Client: A phenylalanine sits midway along a strand of my target, a TIGR04255 family protein from Chloroflexota. How does my 90-residue minibinder meet that site?

The target sequence: MQQAVKHYSRAPITEAILDLKVILPDNFPIEKFLEIHARIRDRFPTSEPIHVGSFAIQAGPEIQVDASRQHSGFLFRSKDGLRIFQATLQGFTFNRLAPYNSWEEFSDDARNLWEIYKDICKPTFVTRAAVRYINRIDIPVEGPIKLQDYLKTAPEIASGLSQKNLSSFFMQLQIPQEDLNCMLVINETLALPPSPGFISIIFDIDLFRQQAWQSDDEDIWRFLTQLRERKNQVFRESITEKTEELIK

The starting binder: SKELEREAEELMREMEEAHRKGAGPGSDELLREFVERLVSLVRRVYGIEEFIIEVEMPIATEPGENDFEFFLTILLFILSQLLEVIRRMN

Predicted starting complex, target first:
Amino acid sequence: MQQAVKHYSRAPITEAILDLKVILPDNFPIEKFLEIHARIRDRFPTSEPIHVGSFAIQAGPEIQVDASRQHSGFLFRSKDGLRIFQATLQGFTFNRLAPYNSWEEFSDDARNLWEIYKDICKPTFVTRAAVRYINRIDIPVEGPIKLQDYLKTAPEIASGLSQKNLSSFFMQLQIPQEDLNCMLVINETLALPPSPGFISIIFDIDLFRQQAWQSDDEDIWRFLTQLRERKNQVFRESITEKTEELIK
Amino acid sequence: SKELEREAEELMREMEEAHRKGAGPGSDELLREFVERLVSLVRRVYGIEEFIIEVEMPIATEPGENDFEFFLTILLFILSQLLEVIRRMN
Repeated sequence: MQQAVKHYSRAPITEAILDLKVILPDNFPIEKFLEIHARIRDRFPTSEPIHVGSFAIQAGPEIQVDASRQHSGFLFRSKDGLRIFQATLQGFTFNRLAPYNSWEEFSDDARNLWEIYKDICKPTFVTRAAVRYINRIDIPVEGPIKLQDYLKTAPEIASGLSQKNLSSFFMQLQIPQEDLNCMLVINETLALPPSPGFISIIFDIDLFRQQAWQSDDEDIWRFLTQLRERKNQVFRESITEKTEELIK
Repeated sequence: SKELEREAEELMREMEEAHRKGAGPGSDELLREFVERLVSLVRRVYGIEEFIIEVEMPIATEPGENDFEFFLTILLFILSQLLEVIRRMN
């Protein structure tokens, strides 16, 4: 019997990210990214360049420093600032900030923008496909808390120690997903709370595969849908009933 | 050692203050001093005389970004990584 799908009215997603790495044709003219903006400026009026800085120190008998700045692409923002589209020499990234409504809305937005990127940039291949969901869980503090009360996979301090209250942690889990031929990376950490009296936990789910696809291959989008379904499974299995009460 | 950690923390405070003040008279000489002190720390932490540090990172592209701020941003990043290493040694 299939379990009913749970709906969380206060879903904790602070950012959803869809990312496609590409290989562009040789000597791709970076100014073509401005043609992308021309097609979307009614939806994404803000445009700003993205640069990558390179810096080298050579320490020998003399110290030599070399520095340069390279234009990588453009970042486009929607009017309300909640949708971000990055078009770069390395690929395509679409970000959705809170509130996140649905996969259908998110993926339709991303795919619409991807078709524009693809039409203008004509990538030779897609080399990586990924979804990443960053969740923030704000916990009211009533005294010391046990992380295991909120997340099923969490750091555990030896029971024999008298001083066990964490002030901080970072935990990264890299878990191959054999059935989907992809990688799951879970990051868990404490974040600055929204106000005094809270502790905030980041639960970051990153799912990806590195593979060569033709840029028009429908399998890319079927795969991204599978990653989103896996993200939901990971989230559901990782939270406790206590966390469900906070986000219900 | 604790002496290395204290020295790195002082350098970081000086770089952060210079970053807040922005470019001014003597900025080139200040950057040279920061690089020399950073190199000296690396030499002592790792026990090496010759090395290469290469960094590539996304940078802000807003109007007003200048070579001084760009340079300091990267030096602060490098120093923060080195300070993490020093703290693990202590």

Consultant: That residue is the target's F55. The binder pairs its own strand with the target's through backbone hydrogen bonds. Its third helix covers target F55, while its second lies against target A59, I63 and V65. The structures, like every gain, loss or lack of change I describe, are computed estimates rather than measurements.

Client: Each variant mutates the best design so far, initially the starting binder. What does V55N do?

Consultant: Predicted affinity decreases. Binder V55 shares a backbone hydrogen bond with target F55, and the variant has no reliable modelled position. Asparagine could make the same bond, but it favors strands less than valine does, which may explain the loss.

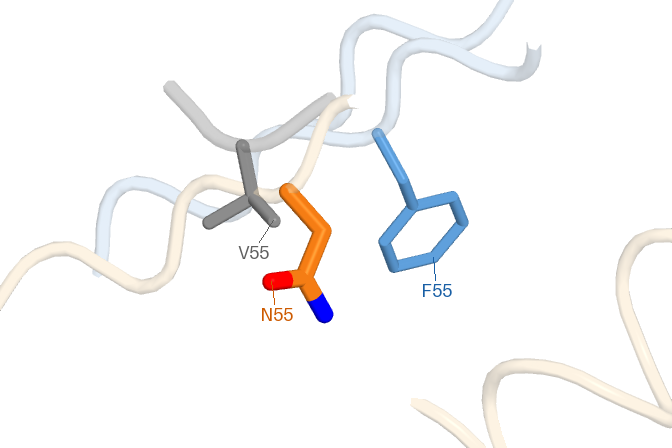
V55N beside target F55, with the old side chain gray, the new one orange and the target blue. Each close-up shows one of several predicted models, with close polar atoms joined by dashes; some don't hold up in repeat predictions, and the text doesn't count them.

Client: What about V39M, in the second helix?

Consultant: It is predicted to destabilize the complex. The valine rests against target A59 and I63, whereas the methionine's contacts are uncertain. A longer, flexible side chain may fit poorly there, even though it is also hydrophobic.

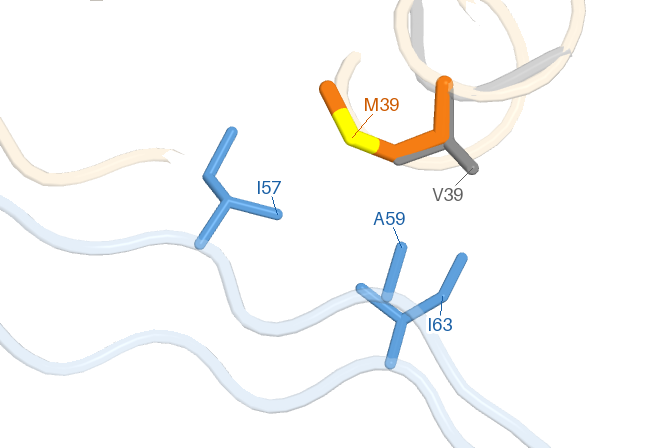
V39M laid onto the earlier design's pose, with target I57, A59 and I63.

Client: And M57S, on the strand?

Consultant: Predicted affinity falls. Serine keeps the backbone hydrogen bond to target G53, so that contact doesn't explain the result. Methionine's nonpolar bulk may help support the interface.

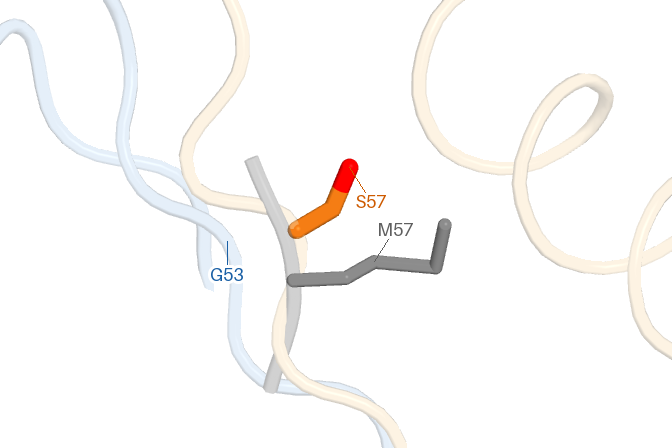
M57S beside target G53.

Client: How does M57F compare?

Consultant: It also lowers predicted affinity. The binder can no longer be placed with confidence, leaving the bond to target G53 in doubt. Taken with serine, this suggests the position prefers a side chain that is both nonpolar and flexible.

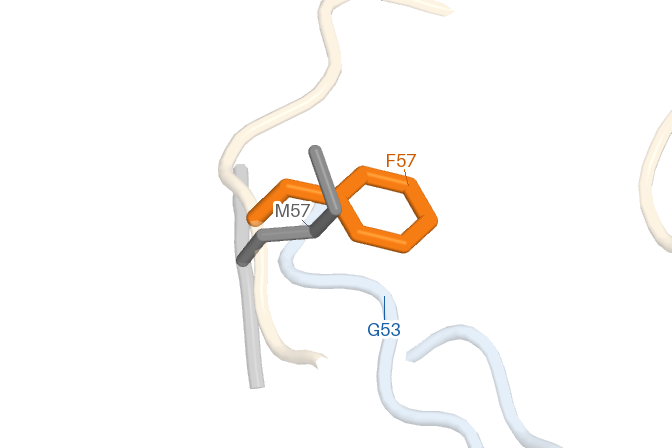
M57F beside target G53.

Client: What happens with P58N/I74Q?

Consultant: The pair is predicted to destabilize the complex. Binder P58 only grazes target H51 and V52, while binder I74 lies against target F55. The new arrangement is uncertain. A polar glutamine beside that ring could be costly, but the two effects can't be separated.

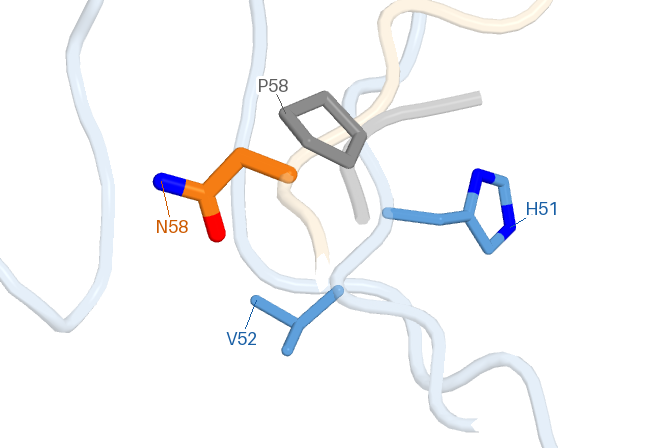
P58N with target H51 and V52.

Client: What does removing a charge with E56Q do?

Consultant: Predicted affinity is about the same. Glutamine, like glutamate, touches target V52 and hydrogen-bonds to target S54, so the charge seems dispensable. Binder T61 loses its packing against target H51 without evident cost. The mutation isn't carried forward.

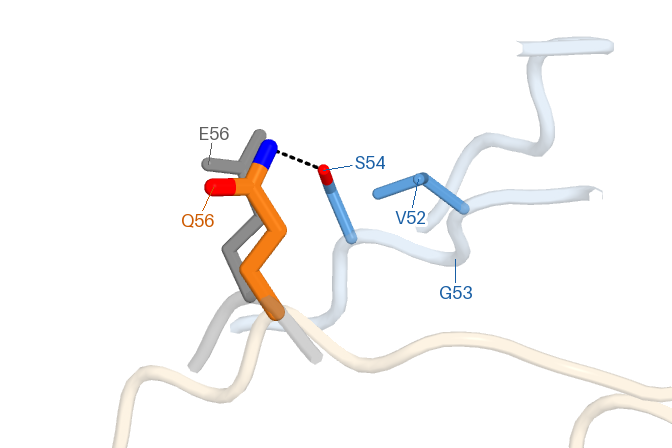
E56Q with target V52, G53 and S54.

Client: And L75F, in the third helix?

Consultant: The predicted effect is neutral. Either side chain contacts target F55, although binder F71 now loses contact with that ring, and binder T61 stops packing against target H51. Another aromatic brings no apparent net benefit, so leucine stays.

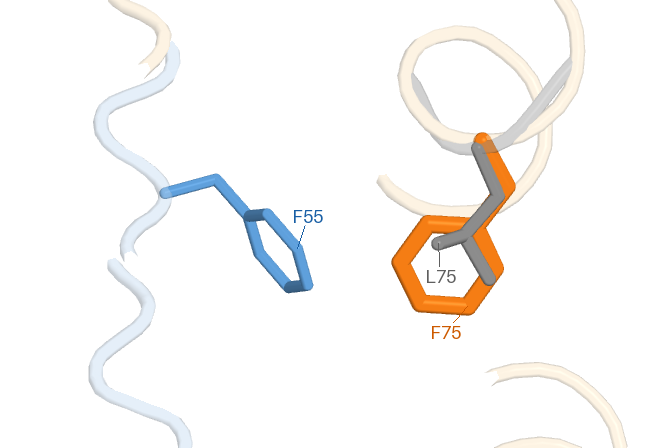
L75F beside target F55, with the old binder laid onto the new pose.

Client: How about F71H, one turn away?

Consultant: Predicted affinity holds steady. Histidine still meets target F55 and also reaches target A67. A more polar ring seems tolerated here, but the added contact brings no gain, and the mutation is left out.

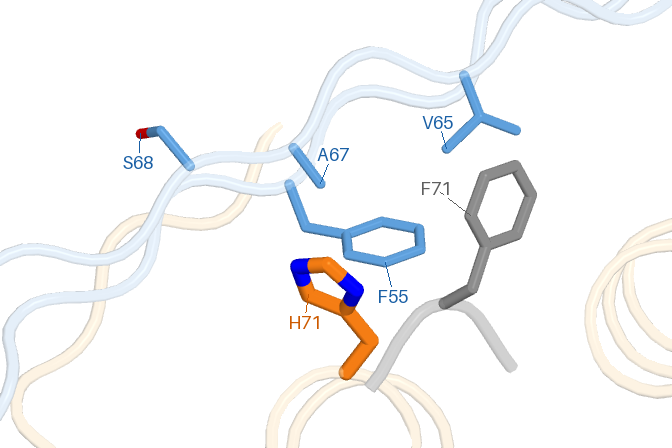
F71H with target F55, V65, A67 and S68.

Client: What does I53E do?

Consultant: Predicted affinity decreases sharply. The isoleucine's backbone pairs with target I57, and with glutamate no dependable binding mode emerges. Placing a charge in these nonpolar surroundings probably costs it favorable contact with water.

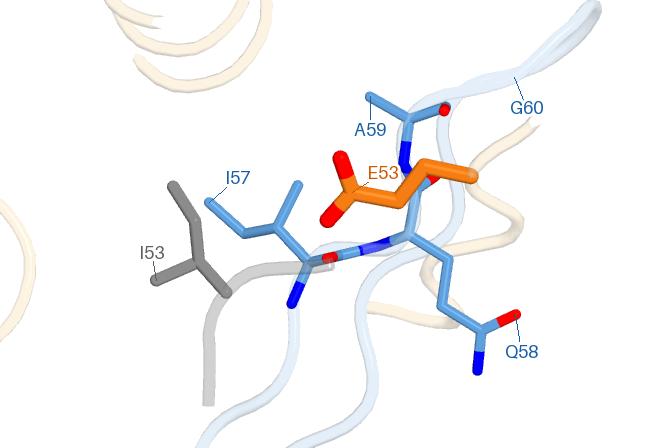
I53E laid onto the earlier design's pose, with target I57, Q58, A59 and G60.

Client: And F51H?

Consultant: It is predicted to destabilize the complex greatly. Binder F51 both packs against target A59 and shares a backbone hydrogen bond with it. Where histidine would sit is unclear. The same swap is neutral at binder position 71, so this end of the strand seems more dependent on a hydrophobic ring.

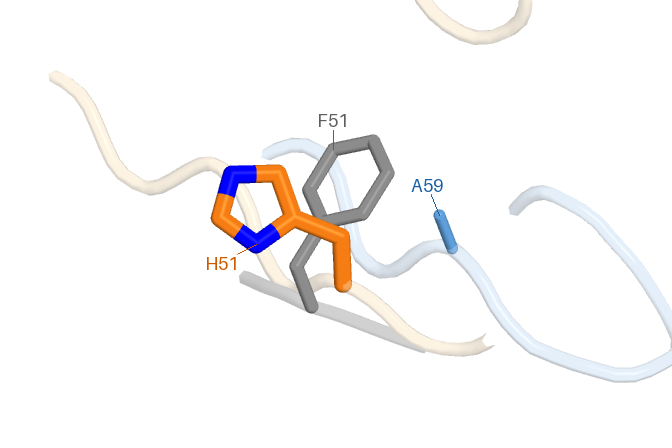
F51H laid onto the earlier design's pose, with target A59.

Client: What about V35F/R43H, both in the second helix?

Consultant: There is a large decrease in predicted affinity. Binder V35 contacts target V65, and binder R43 hydrogen-bonds to the backbone of target G60. The variant's placement is unresolved. Phenylalanine may crowd the interface, or histidine may lack arginine's reach, but neither can be singled out.

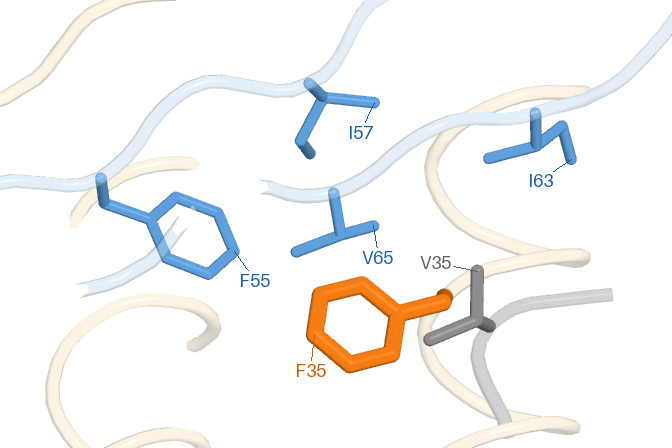
V35F with target F55, I57, I63 and V65.

Client: How does V55F/F70A fare?

Consultant: Predicted affinity goes down. Beforehand, binder V55 pairs with target F55 and binder F70 covers target G53. Afterwards, the contacts can't be trusted. Added bulk on the strand, lost bulk on the helix, or both could be responsible.

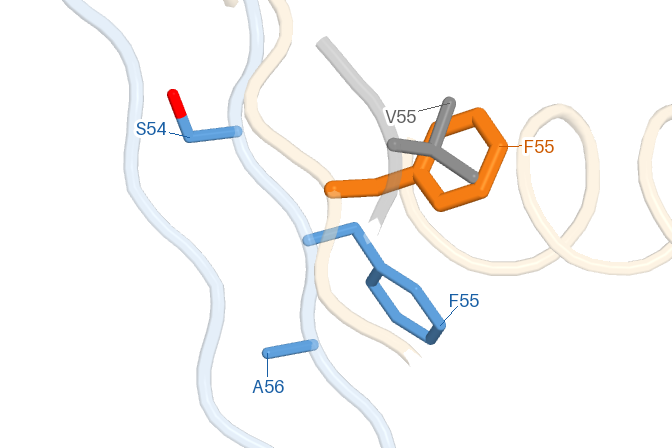
V55F laid onto the earlier design's pose, with target S54, F55 and A56.

Client: And I53E/M57H?

Consultant: This pair is predicted to destabilize the complex severely. The original residues bond to the backbones of target I57 and G53, and the variant finds no convincing position. I53E causes a large loss alone, so this says little about histidine. The starting binder remains the best design so far.

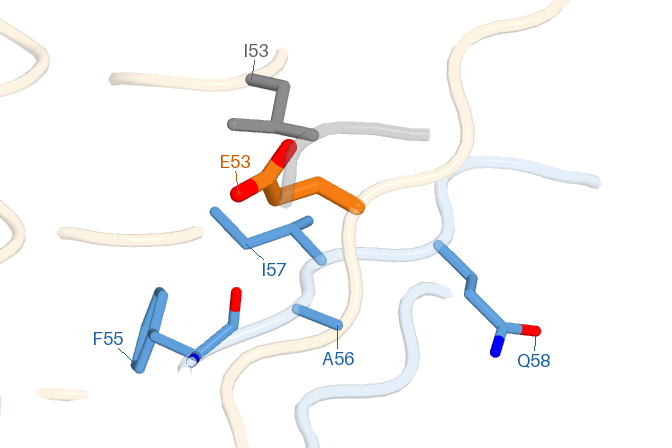
I53E laid onto the earlier design's pose, with target F55, A56, I57 and Q58.

Client: What does E62H do, in the loop after the strand?

Consultant: Predicted affinity increases, making this the best design so far. Glutamate has no lasting target contact, and histidine merely brushes target P49, while binder T61 stops packing against target H51. Those changes hardly explain the gain. Removing a negative charge near target E48 may ease repulsion.

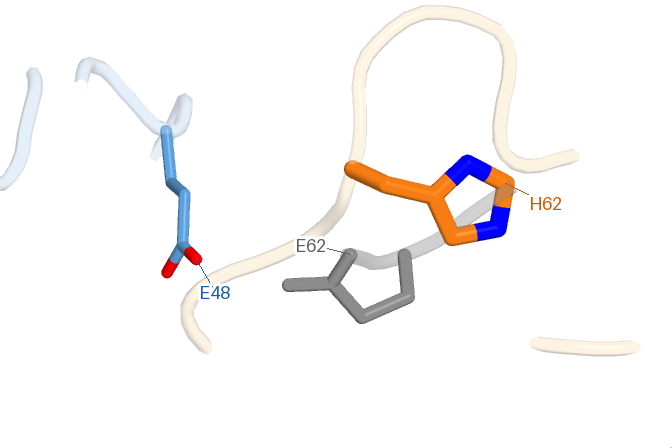
E62H with target E48.

Client: With E62H in place, what about T61V?

Consultant: It is predicted to stabilize the complex and is kept. Threonine's side chain hydrogen-bonds to target H51 and the backbone of target P49. Valine gives up those bonds, keeps the backbone pairing with P49 and packs against both residues. Binder F71 also gains contact with target R69. Nonpolar packing appears to be worth more here than the hydroxyl's bonds, which compete with water.

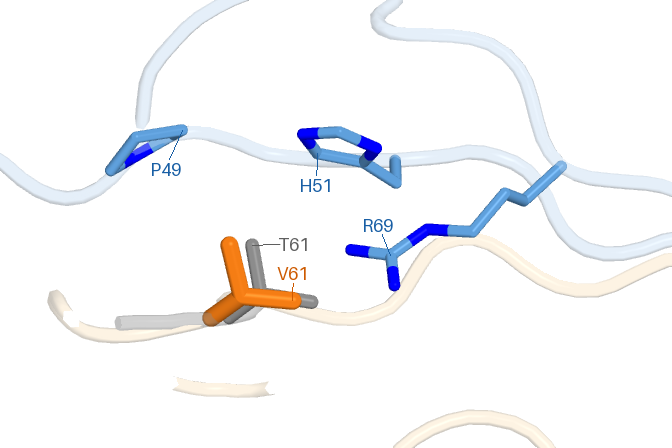
T61V with target P49, H51 and R69.

Client: And V55Y on that background?

Consultant: Predicted affinity drops steeply. Valine's backbone bond to target F55 gives way to an uncertain arrangement. Every variant replacing this valine, whether with asparagine, phenylalanine or tyrosine, fares worse, suggesting a preference for a compact, beta-branched side chain.

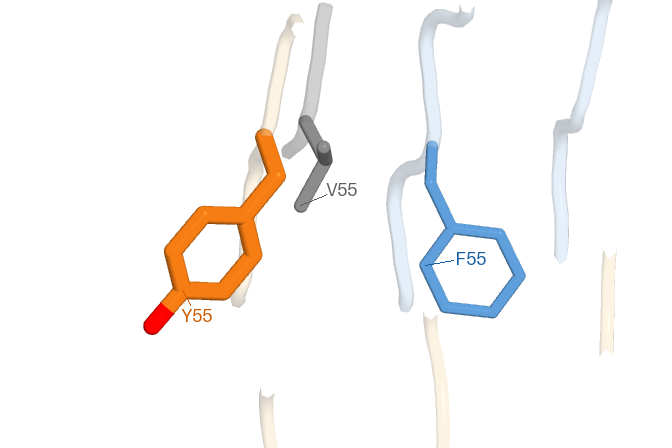
V55Y beside target F55.

Client: What happens with A60V/H62K?

Consultant: Together they raise predicted affinity, and both are carried forward. Alanine only skims target E48, P49, I50 and L75, whereas valine packs against E48. Neither histidine nor lysine holds a steady target contact in this setting. Valine's packing is a plausible cause, but lysine's charge could help from a distance, so neither gets sole credit.

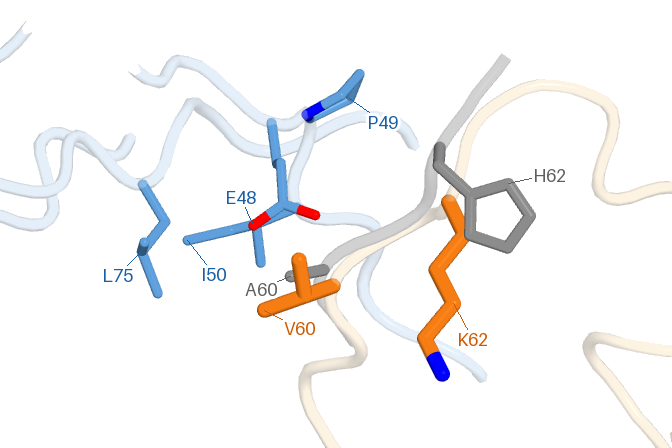
A60V/H62K with target E48, P49, I50 and L75.

Client: How about I53V?

Consultant: Predicted affinity is essentially unchanged, so isoleucine stays. The backbone bond to target I57 persists, and binder E54 gains contact with target A56. Unlike glutamate, valine preserves the hydrophobic, strand-favoring character that probably matters here.

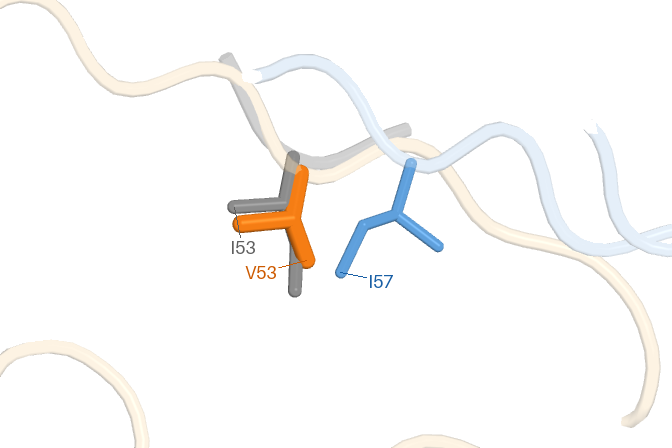
I53V beside target I57.

Client: Which design ranks highest overall?

Consultant: The one carrying A60V/T61V/E62K relative to the start, with far higher predicted affinity and a confidently modelled interface.

Its sequence: SKELEREAEELMREMEEAHRKGAGPGSDELLREFVERLVSLVRRVYGIEEFIIEVEMPIVVKPGENDFEFFLTILLFILSQLLEVIRRMN

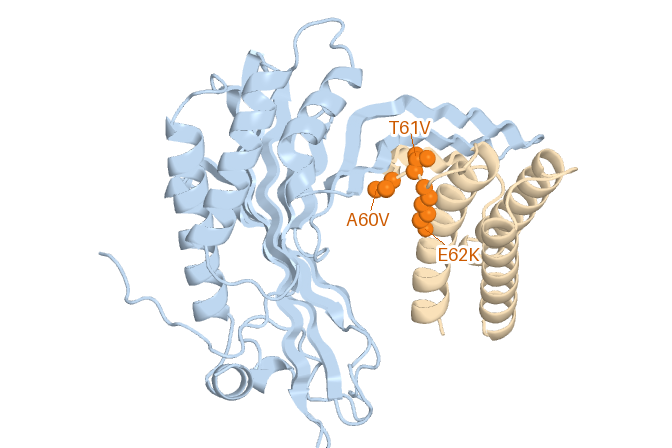
The final complex, with the target pale blue, the binder pale orange and side chains that differ from the start as orange spheres.

Client: So what does this target want from a binder?

Consultant: The predictions favor a binder strand that pairs along the target from P49 to A59, with hydrophobic side chains supporting the backbone bonds. On the binder, that means phenylalanine at 51, isoleucine or valine at 53, valine at 55 and methionine at 57. Near target E48, P49 and H51, they favor binder V61, along with V60 and K62 as a pair.

The helices complete the modelled interface. Binder V35, F71, I74 and L75 surround target F55, and binder V39 meets target A59 and I63. Binder F70 covers target H51, G53 and R69. Binder R43 hydrogen-bonds to target G60, and binder D67 forms a salt bridge with target R69, though no variant tests that bridge.

There is latitude for glutamine at binder position 56, histidine at 71 or phenylalanine at 75. The predictions argue against glutamate at 53 or 62, histidine at 51, asparagine or an aromatic at 55, serine or phenylalanine at 57, and methionine at 39.